Side-chain replacements in a minibinder against the oxaloacetate decarboxylase gamma subunit

The target is the gamma subunit of oxaloacetate decarboxylase from Lactobacillales, or possibly one domain of it.

Target sequence: MKNYEITVNGKLYQVSVKEIDGELNKNKEKEPLKSAKSSVDQMEGVTITAPMPGRILSVKVQENQSVKAGETVCLLEAMKMENEIVAPVDGVVSQIKAQSNQSVEVGEVLILITPN

Starting minibinder sequence: PPPPPRRRFEVEVIDLETGEITRVRVTYIGEFSERDYIDVARAVMYLVLGGRIDEMTIRPLDEEENQ

Predicted starting complex, target first:
């Protein structure tokens, strides 16, 4: 387990990185991650955008697929990691703009979800 | 060639001003070394903050054993 003090834009965080071997146990702890910082249009849909520059490894969902908040919708390769890009809300995938092996930039729209 | 190693990490981000705690799980692809922990932490900050990072400084608290 490694601990870091990280300063971002003058704001201080403590970050702990712990390796998990094997399968992840179903941690019942609710992740209170409400990182839907994007402008959310309640009339149309919620956009899922790239949080960092990288390359799309795969898209895990299809158009018209029902998803739940926190469900992985695609994998983004960045910084030698597969970063799971998750749905911010429950809904139905309305459009997939991301393609495998596509290079993306921060804020580029990957998937649109129509909230339930 | 054999598939690259995959190692999973749970990263806990604590906002020291508000006390908010966010947990993120990521999978590292490829050869992993002790110094790559910093890269994991960096990437997670992008995930948590939504990519609006102008400046980031990372300081190890203790790389040997500190908790």
């Amino acid at each position: 387990m490694k601990n870091y003090e990280i300063t971002v834009n003058g704001k201080l965080y403590q970050v702990s990185v712990k390796e998990i071997d094997g399968e992840l146990n179903k941690n019942k702890e609710k992740e209170p991650l409400k990182s839907a910082k994007s402008s959310v249009d309640q009339m149309e849909g919620v956009t899922i955008t790239a949080p960092m520059p990288g390359r799309i490894l795969s898209v895990k969902v299809q158009e018209n697929q029902s998803v739940k908040a926190g469900e992985t919708v695609c994998l983004l390769e960045a910084m030698k990691m597969e970063n799971e890009i998750v749905a911010p809300v429950d809904g139905v995938v309305s459009q997939i703009k991301a393609q495998s092996n596509q290079s993306v930039e921060v804020g580029e729209v990957l998937i649109l979800i129509t909230p339930n | 060639p054999p598939p690259p190693p995959r190692r999973r990490f749970e990263v806990e981000v604590i906002d020291l001003e508000t006390g908010e705690i966010t947990r993120v799980r990521v999978t590292y692809i490829g050869e992993f070394s002790e110094r790559d922990y910093i890269d994991v932490a960096r990437a997670v900050m992008y995930l948590v903050l939504g990519g609006r990072i102008d400046e980031m400084t990372i300081r190890p608290l203790d790389e040997e054993e500190n908790q």

All structures and binding outcomes described here are computed, and none has been measured.

Round 1 makes the replacement L47Q in the helix of the starting design, the initial parent, and the variant is predicted to bind about as well. Binder Leu47 lies against target Pro51, Met52 and Asn83. Glutamine keeps Pro51 and Met52 but loses Asn83, while binder Arg42 leaves target Met79. The site appears to tolerate a polar side chain of similar size, and the parent is retained.

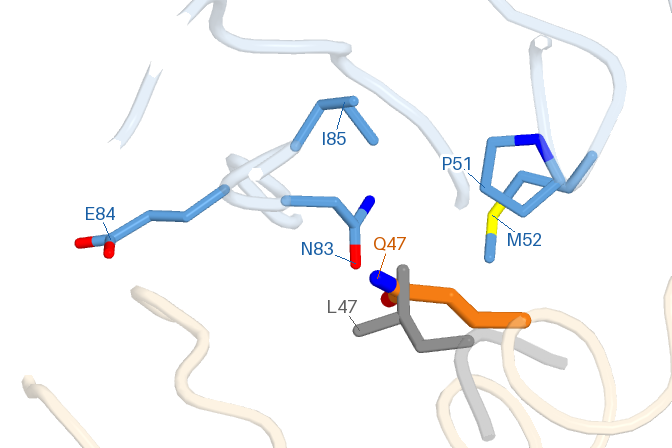
L47Q, with the old side chain in gray, the new one in orange and target residues, including Pro51, Met52 and Asn83, in blue. Throughout, dashed lines are the polar contacts of just the one model drawn; the description keeps to bonds found in a majority of the models.

In round 2, R23D in the second strand, V40G in the helix and I53Y in a loop are together expected to lower affinity. In the parent, Arg23 forms a salt bridge with target Glu29, Val40 meets target Val17 and Met81, and Ile53 meets target Val8. The variant cannot be placed reliably on the target, so charge repulsion, a destabilized helix and crowding by tyrosine remain only possible causes. None of the replacements is kept.

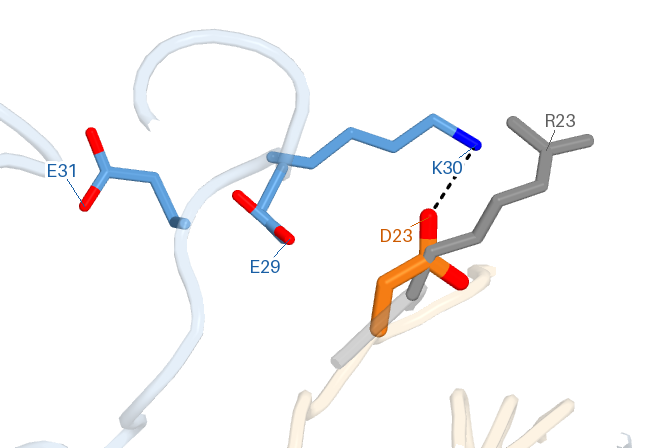
R23D, with target Glu29, Lys30 and Glu31.

Introducing A43N into the helix in round 3 is predicted to raise binding. Like alanine, asparagine rests against target Met79 and Met81, but its amide also forms a hydrogen bond with target Asn83. This bond probably outweighs the contacts lost between binder Arg8 and target Leu24 and between binder Arg42 and target Met79. The variant becomes the parent.

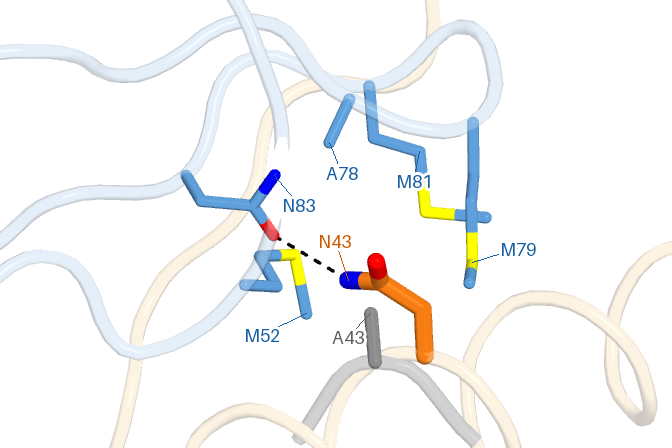
A43N, with target Met79, Met81 and Asn83.

If the binder undergoes R59V in its third strand, as in round 4, the complex is expected to form about as readily. Valine gives up the salt bridge from Arg59 to target Glu5 but preserves their backbone hydrogen bond, suggesting that the charge pair adds little to the strand pairing. The parent keeps Arg59.

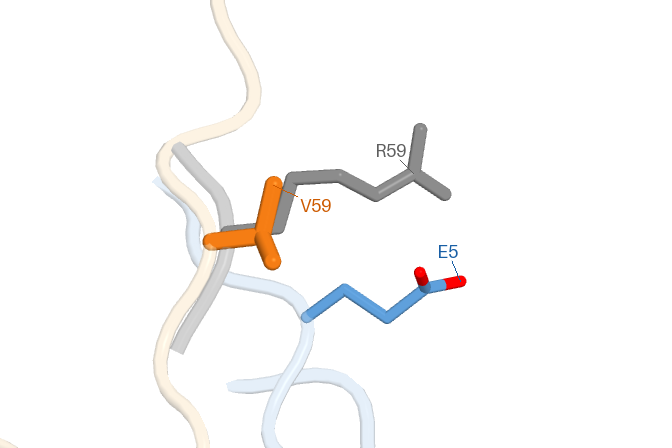
R59V, with target Glu5.

For round 5, the calculations indicate that Y28F in the second strand is roughly neutral toward complex formation. Removing the hydroxyl costs a hydrogen bond to target Lys80, while the ring stays against target Met81. The bond seems dispensable, and the parent is unchanged.

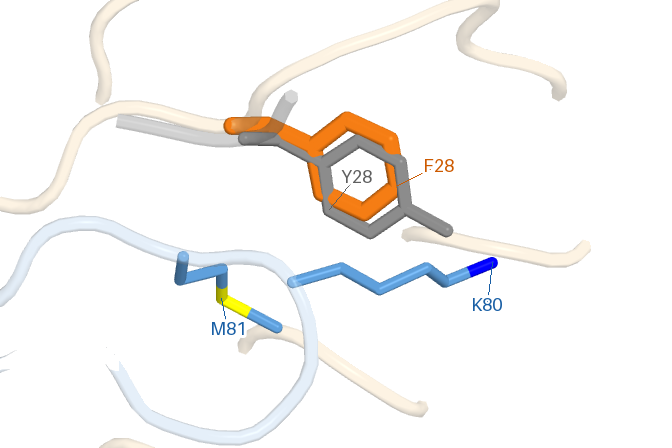
Y28F, with target Lys80 and Met81.

Round 6 combines I14H in the first strand, I38V in the helix and R59H in the third strand, giving about the same predicted binding. Binder His14 keeps the backbone bond to target Gln14 and now also leans on that residue. Val38 retains contact with target Tyr4 and adds a hydrogen bond from its own backbone. His59 stays paired with the backbone of target Glu5 but loses the salt bridge. These changes may be small or may offset one another, and none is carried forward.

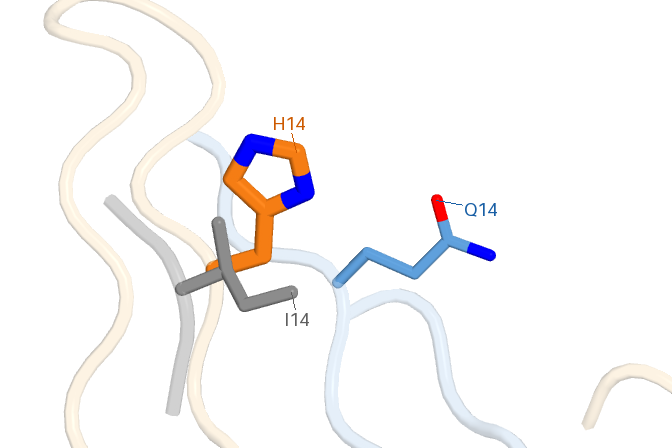
I14H, with target Gln14.

In round 7, I14Y is expected to leave affinity essentially intact. Like histidine, tyrosine adds contact with target Gln14 to the existing backbone bond. This strand position seems to contribute mainly through its main chain, and the parent keeps isoleucine.

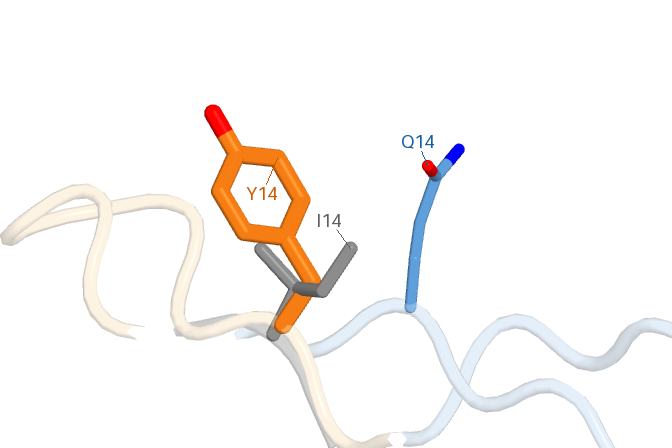
I14Y, with target Gln14.

Introducing P1G at the amino terminus, T22Q in the second strand and L47M in the helix in round 8 is predicted to strengthen binding. Binder positions 1 and 22 make no persistent target contact before or after. Leu47 in this parent touches target Pro51 and Asn83, whereas the longer, flexible methionine also reaches Met52 and Ile85. Better coverage of this largely nonpolar patch is a plausible cause, although the effect of L47M is not isolated. All three replacements pass into the new parent.

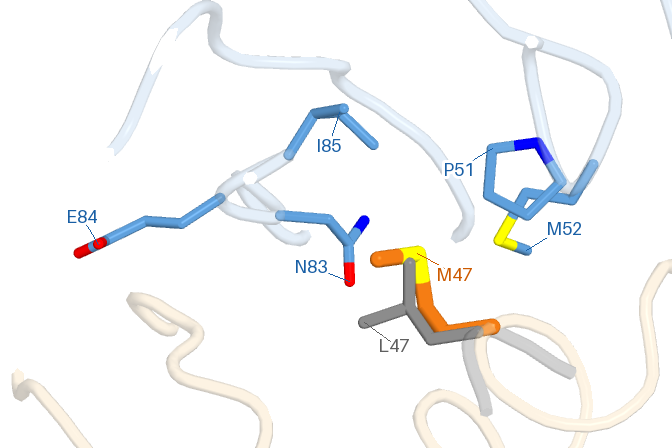
L47M, with target Pro51, Met52, Asn83 and Ile85.

With E10M in the first strand, in round 9, the modelled complex forms about as readily. Glutamate and methionine both pair with the backbone of target Lys18 and lie against target Ile20, so the negative charge appears unnecessary. The replacement is not kept.

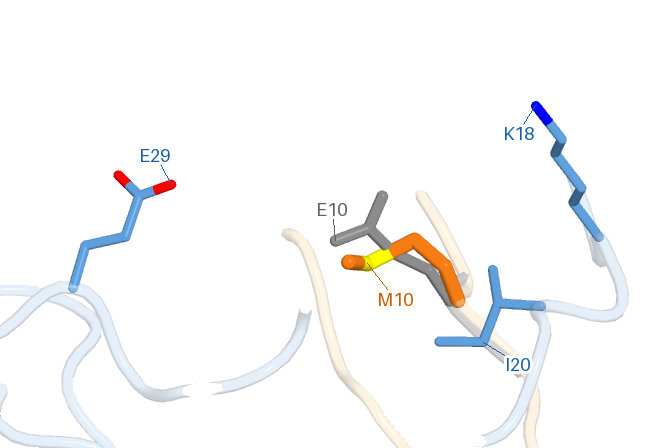
E10M, with target Lys18, Ile20 and Glu29.

The calculations for round 10 find L61F, in the loop after the third strand, about neutral for complex formation. Phenylalanine retains the backbone bond to target Asn3 and the packing against Tyr4 and Glu5, but no longer rests on Asn3 as leucine does. The larger ring finds no new partner, and the parent stands.

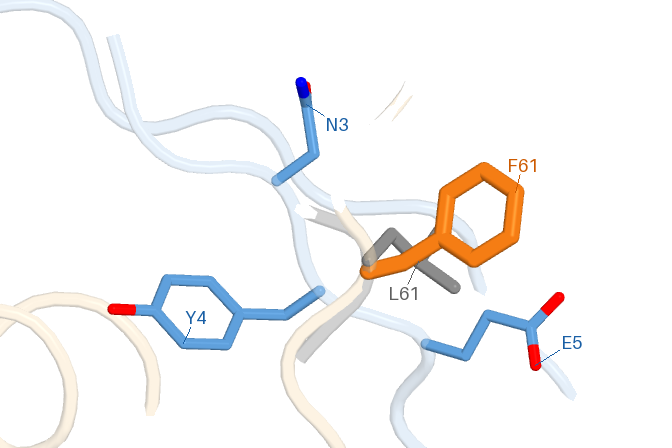
L61F, with target Asn3, Tyr4 and Glu5.

The round 11 variant, with E12I in the first strand and N43L and Y46E in the helix, is predicted to bind far worse. Binder position 12 keeps its backbone bond to target Ser16. Leu43 contacts target Met52, Ala78 and Met81, but leaves Met79 and cannot make the side-chain hydrogen bond to Asn83. Where Tyr46 covers target Met52 and Met79, glutamate only grazes Pro51 and Met52. Binder Arg25 also loses its backbone pairing and packing with target Glu84. The lost bonds and a charge beside nonpolar residues could both contribute, and the variant is discarded.

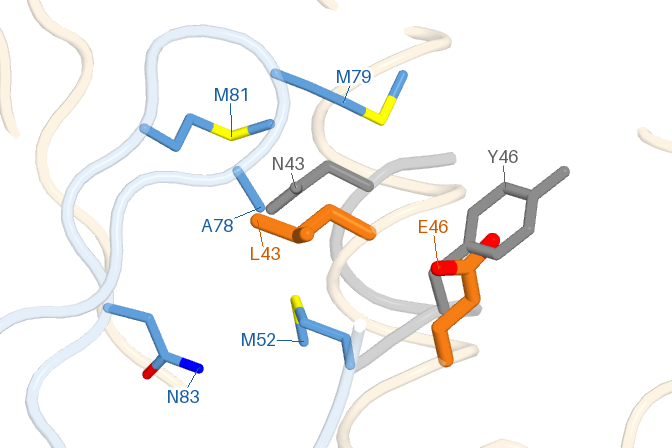
N43L and Y46E, with target Met52, Ala78, Met79, Met81 and Asn83.

In round 12, Y37S in the helix is expected to leave affinity about where it is. The tyrosine lies against target Lys2 and Val17, while the small serine instead forms a hydrogen bond with target Tyr4. The polar contact may compensate for the lost packing. Tyr37 remains in the parent.

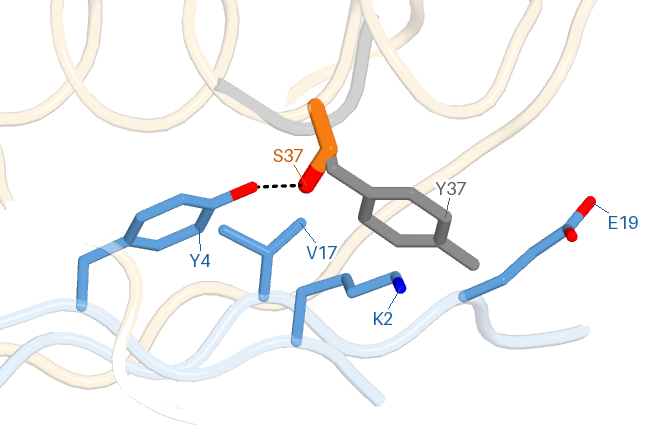
Y37S, with target Lys2, Tyr4 and Val17.

Introducing M56I into the third strand in round 13 leaves predicted binding about the same. Both side chains sit against target Ile6 and Val8, an aliphatic surface that seems to accept either hydrophobic shape. The parent keeps methionine.

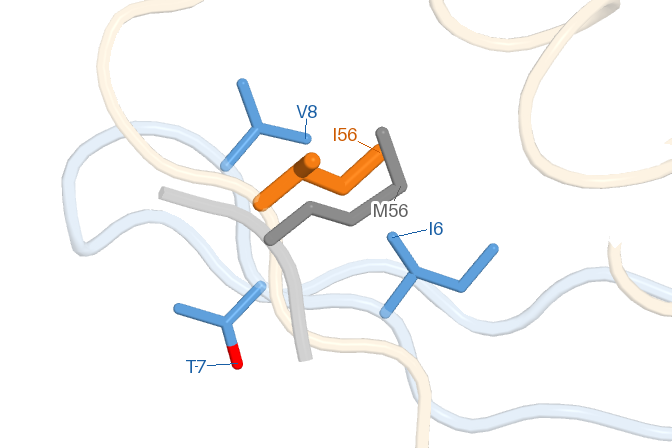
M56I, with target Ile6, Thr7 and Val8.

If the helix undergoes V44A, as in round 14, the complex is predicted to form more readily. Neither residue makes lasting contact with the target, so the contacts do not explain the gain. Alanine favors helices more than the β-branched valine does and may help the binder's own fold, but this is conjecture. The variant becomes the parent.

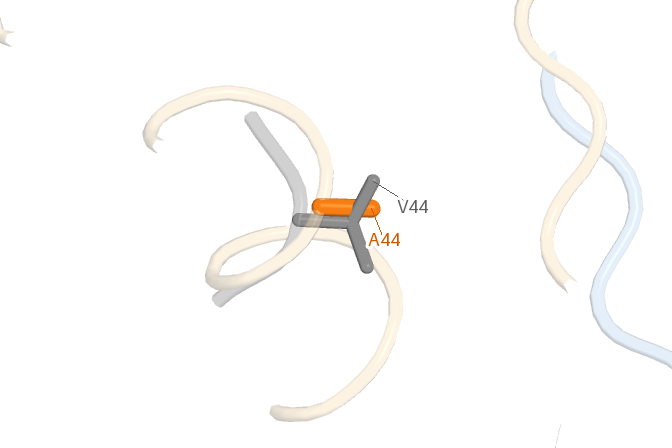
V44A, with no target residue near enough to be drawn.

In round 15, the calculations indicate that F9E in the first strand, V40W in the helix and E55Q in a loop together strongly disfavor complex formation. Binder Phe9 spans target Val17, Lys18 and Glu19. Glutamate retains only Glu19, bonding to its backbone but bringing like charges together. Trp40 touches target Val17 and Met81 as valine does, and Gln55 preserves the backbone bonding to target Asn9. Elsewhere, binder Tyr37 gains contact with target Tyr4, while binder Arg25 loses its backbone bond, packing and salt bridge with target Glu84. Lost aromatic packing and repulsion are likely contributors, though the bulk of tryptophan may also matter. The parent is retained.

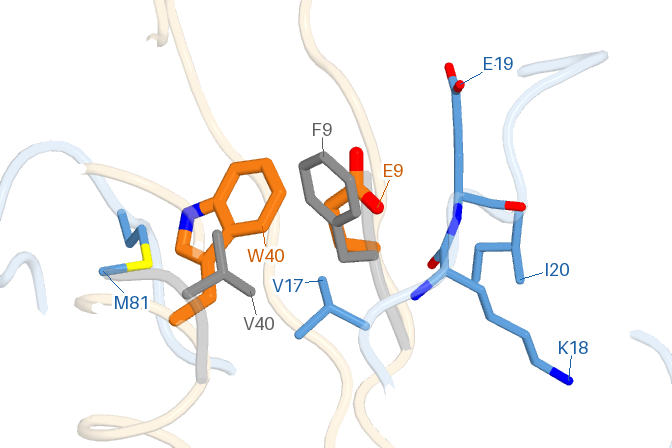
F9E and V40W, with target Val17, Lys18, Glu19 and Met81.

A41I in the helix, in round 16, is expected to lower affinity. Alanine touches only target Tyr4, whereas isoleucine also reaches Ile6, Val15 and Val17. However, binder Phe9, Ile38 and Val40 lose contact with target Lys18, Tyr4 and Val17, respectively. The larger side chain probably acts as a wedge, gaining contacts at its neighbors' expense. Ala41 is kept.

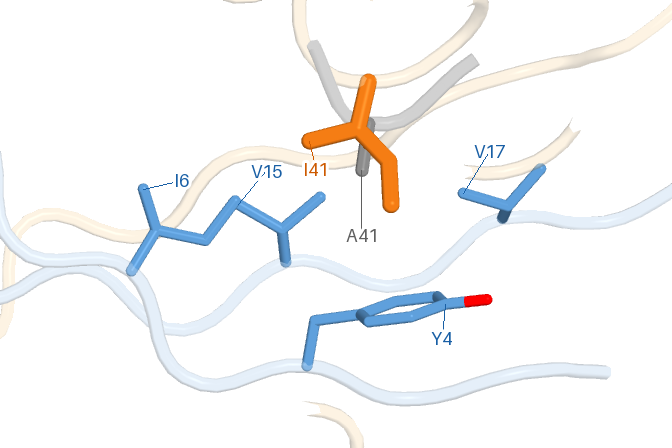
A41I, with target Tyr4, Ile6, Val15 and Val17.

Introducing R8N in the first strand, N43Y in the helix and R52Q in a loop in round 17 is predicted to lower binding sharply. Binder Asn8 stays against target Ile20 and Gly22 but lacks arginine's salt bridge to target Glu84. Tyr43 spreads onto target Met52 and Ala78 and touches Asn83 without the hydrogen bond, while Gln52 keeps its backbone bond to target Asn9. Binder Thr27 gains packing against target Glu82, but Arg25 loses its pairing and packing with target Glu84, and Val26 leaves target Asn83. A bulky residue at position 43, the missing salt bridge, or both may loosen the second strand. The parent is unchanged.

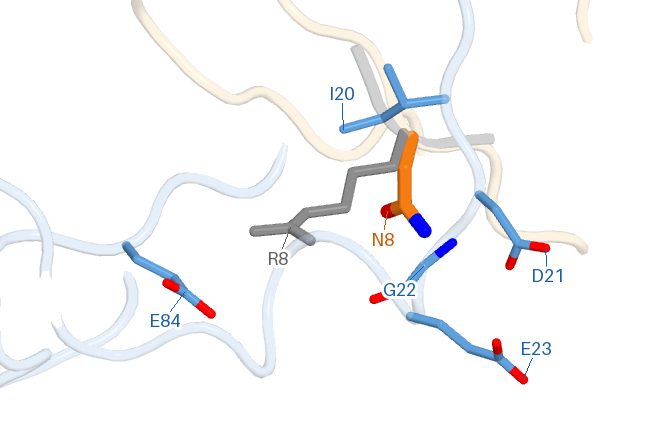
R8N, with target Ile20, Gly22 and Glu84.

With E63D in the carboxy-terminal loop, in round 18, the complex is expected to form about as readily. Binder Glu63 only brushes target Met1 and Lys2, and the shorter aspartate has no stable contact, although neighboring Asp62 gains a hydrogen bond to the backbone of target Asn3. The position appears peripheral, and the replacement is not kept.

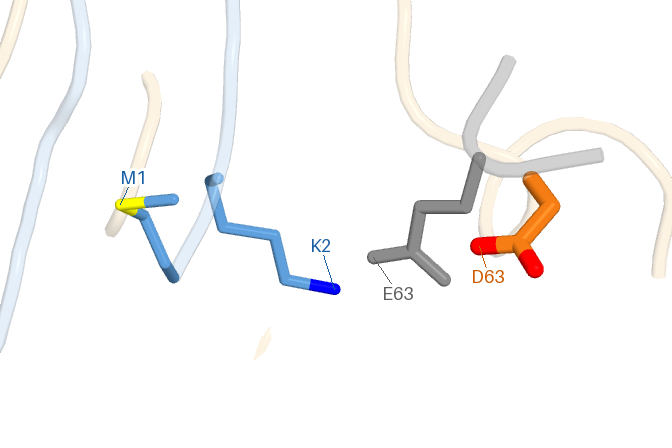
E63D, with target Met1 and Lys2.

The best design of the series is the parent from round 14. It carries P1G, T22Q, A43N, V44A and L47M, has a confidently modelled interface, and is predicted to bind far better than the starting design.

Final minibinder sequence: GPPPPRRRFEVEVIDLETGEIQRVRVTYIGEFSERDYIDVARNAMYMVLGGRIDEMTIRPLDEEENQ

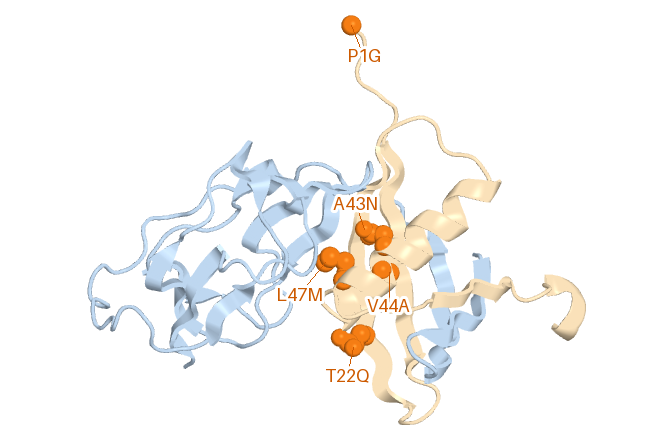
The final complex, with the target in pale blue, the binder in pale orange and the side chains that differ from the start as orange spheres.

The predictions favor a binder whose strands pair with the target's backbone along Leu12 to Ile20, Lys80 to Glu84 and Asn3 to Asn9, and whose helix covers the nearby nonpolar surfaces. On that helix they favor a compact hydrogen-bonding asparagine at position 43, facing target Asn83, and small alanines at 41 and 44. With less certainty, because the evidence comes from combined replacements, they favor methionine at 47 toward target Pro51 and Ile85, aromatic rings at 9 and 46 against target Val17 and Met52 respectively, a modest hydrophobic residue at 40, and arginine at 8 near target Glu84. Binder positions 10, 14, 28, 37, 56, 59, 61 and 63 tolerate the alternatives tried.

The predictions disfavor added bulk at binder position 41, as well as combinations that put acidic residues at 9 or 46, leucine or tyrosine at 43, or glycine or tryptophan at 40. Every variant with a large predicted loss also lacks the backbone pairing of binder Arg25 with target Glu84, which suggests that extra side-chain contacts are worth having only when the surrounding strand pairing and packing survive.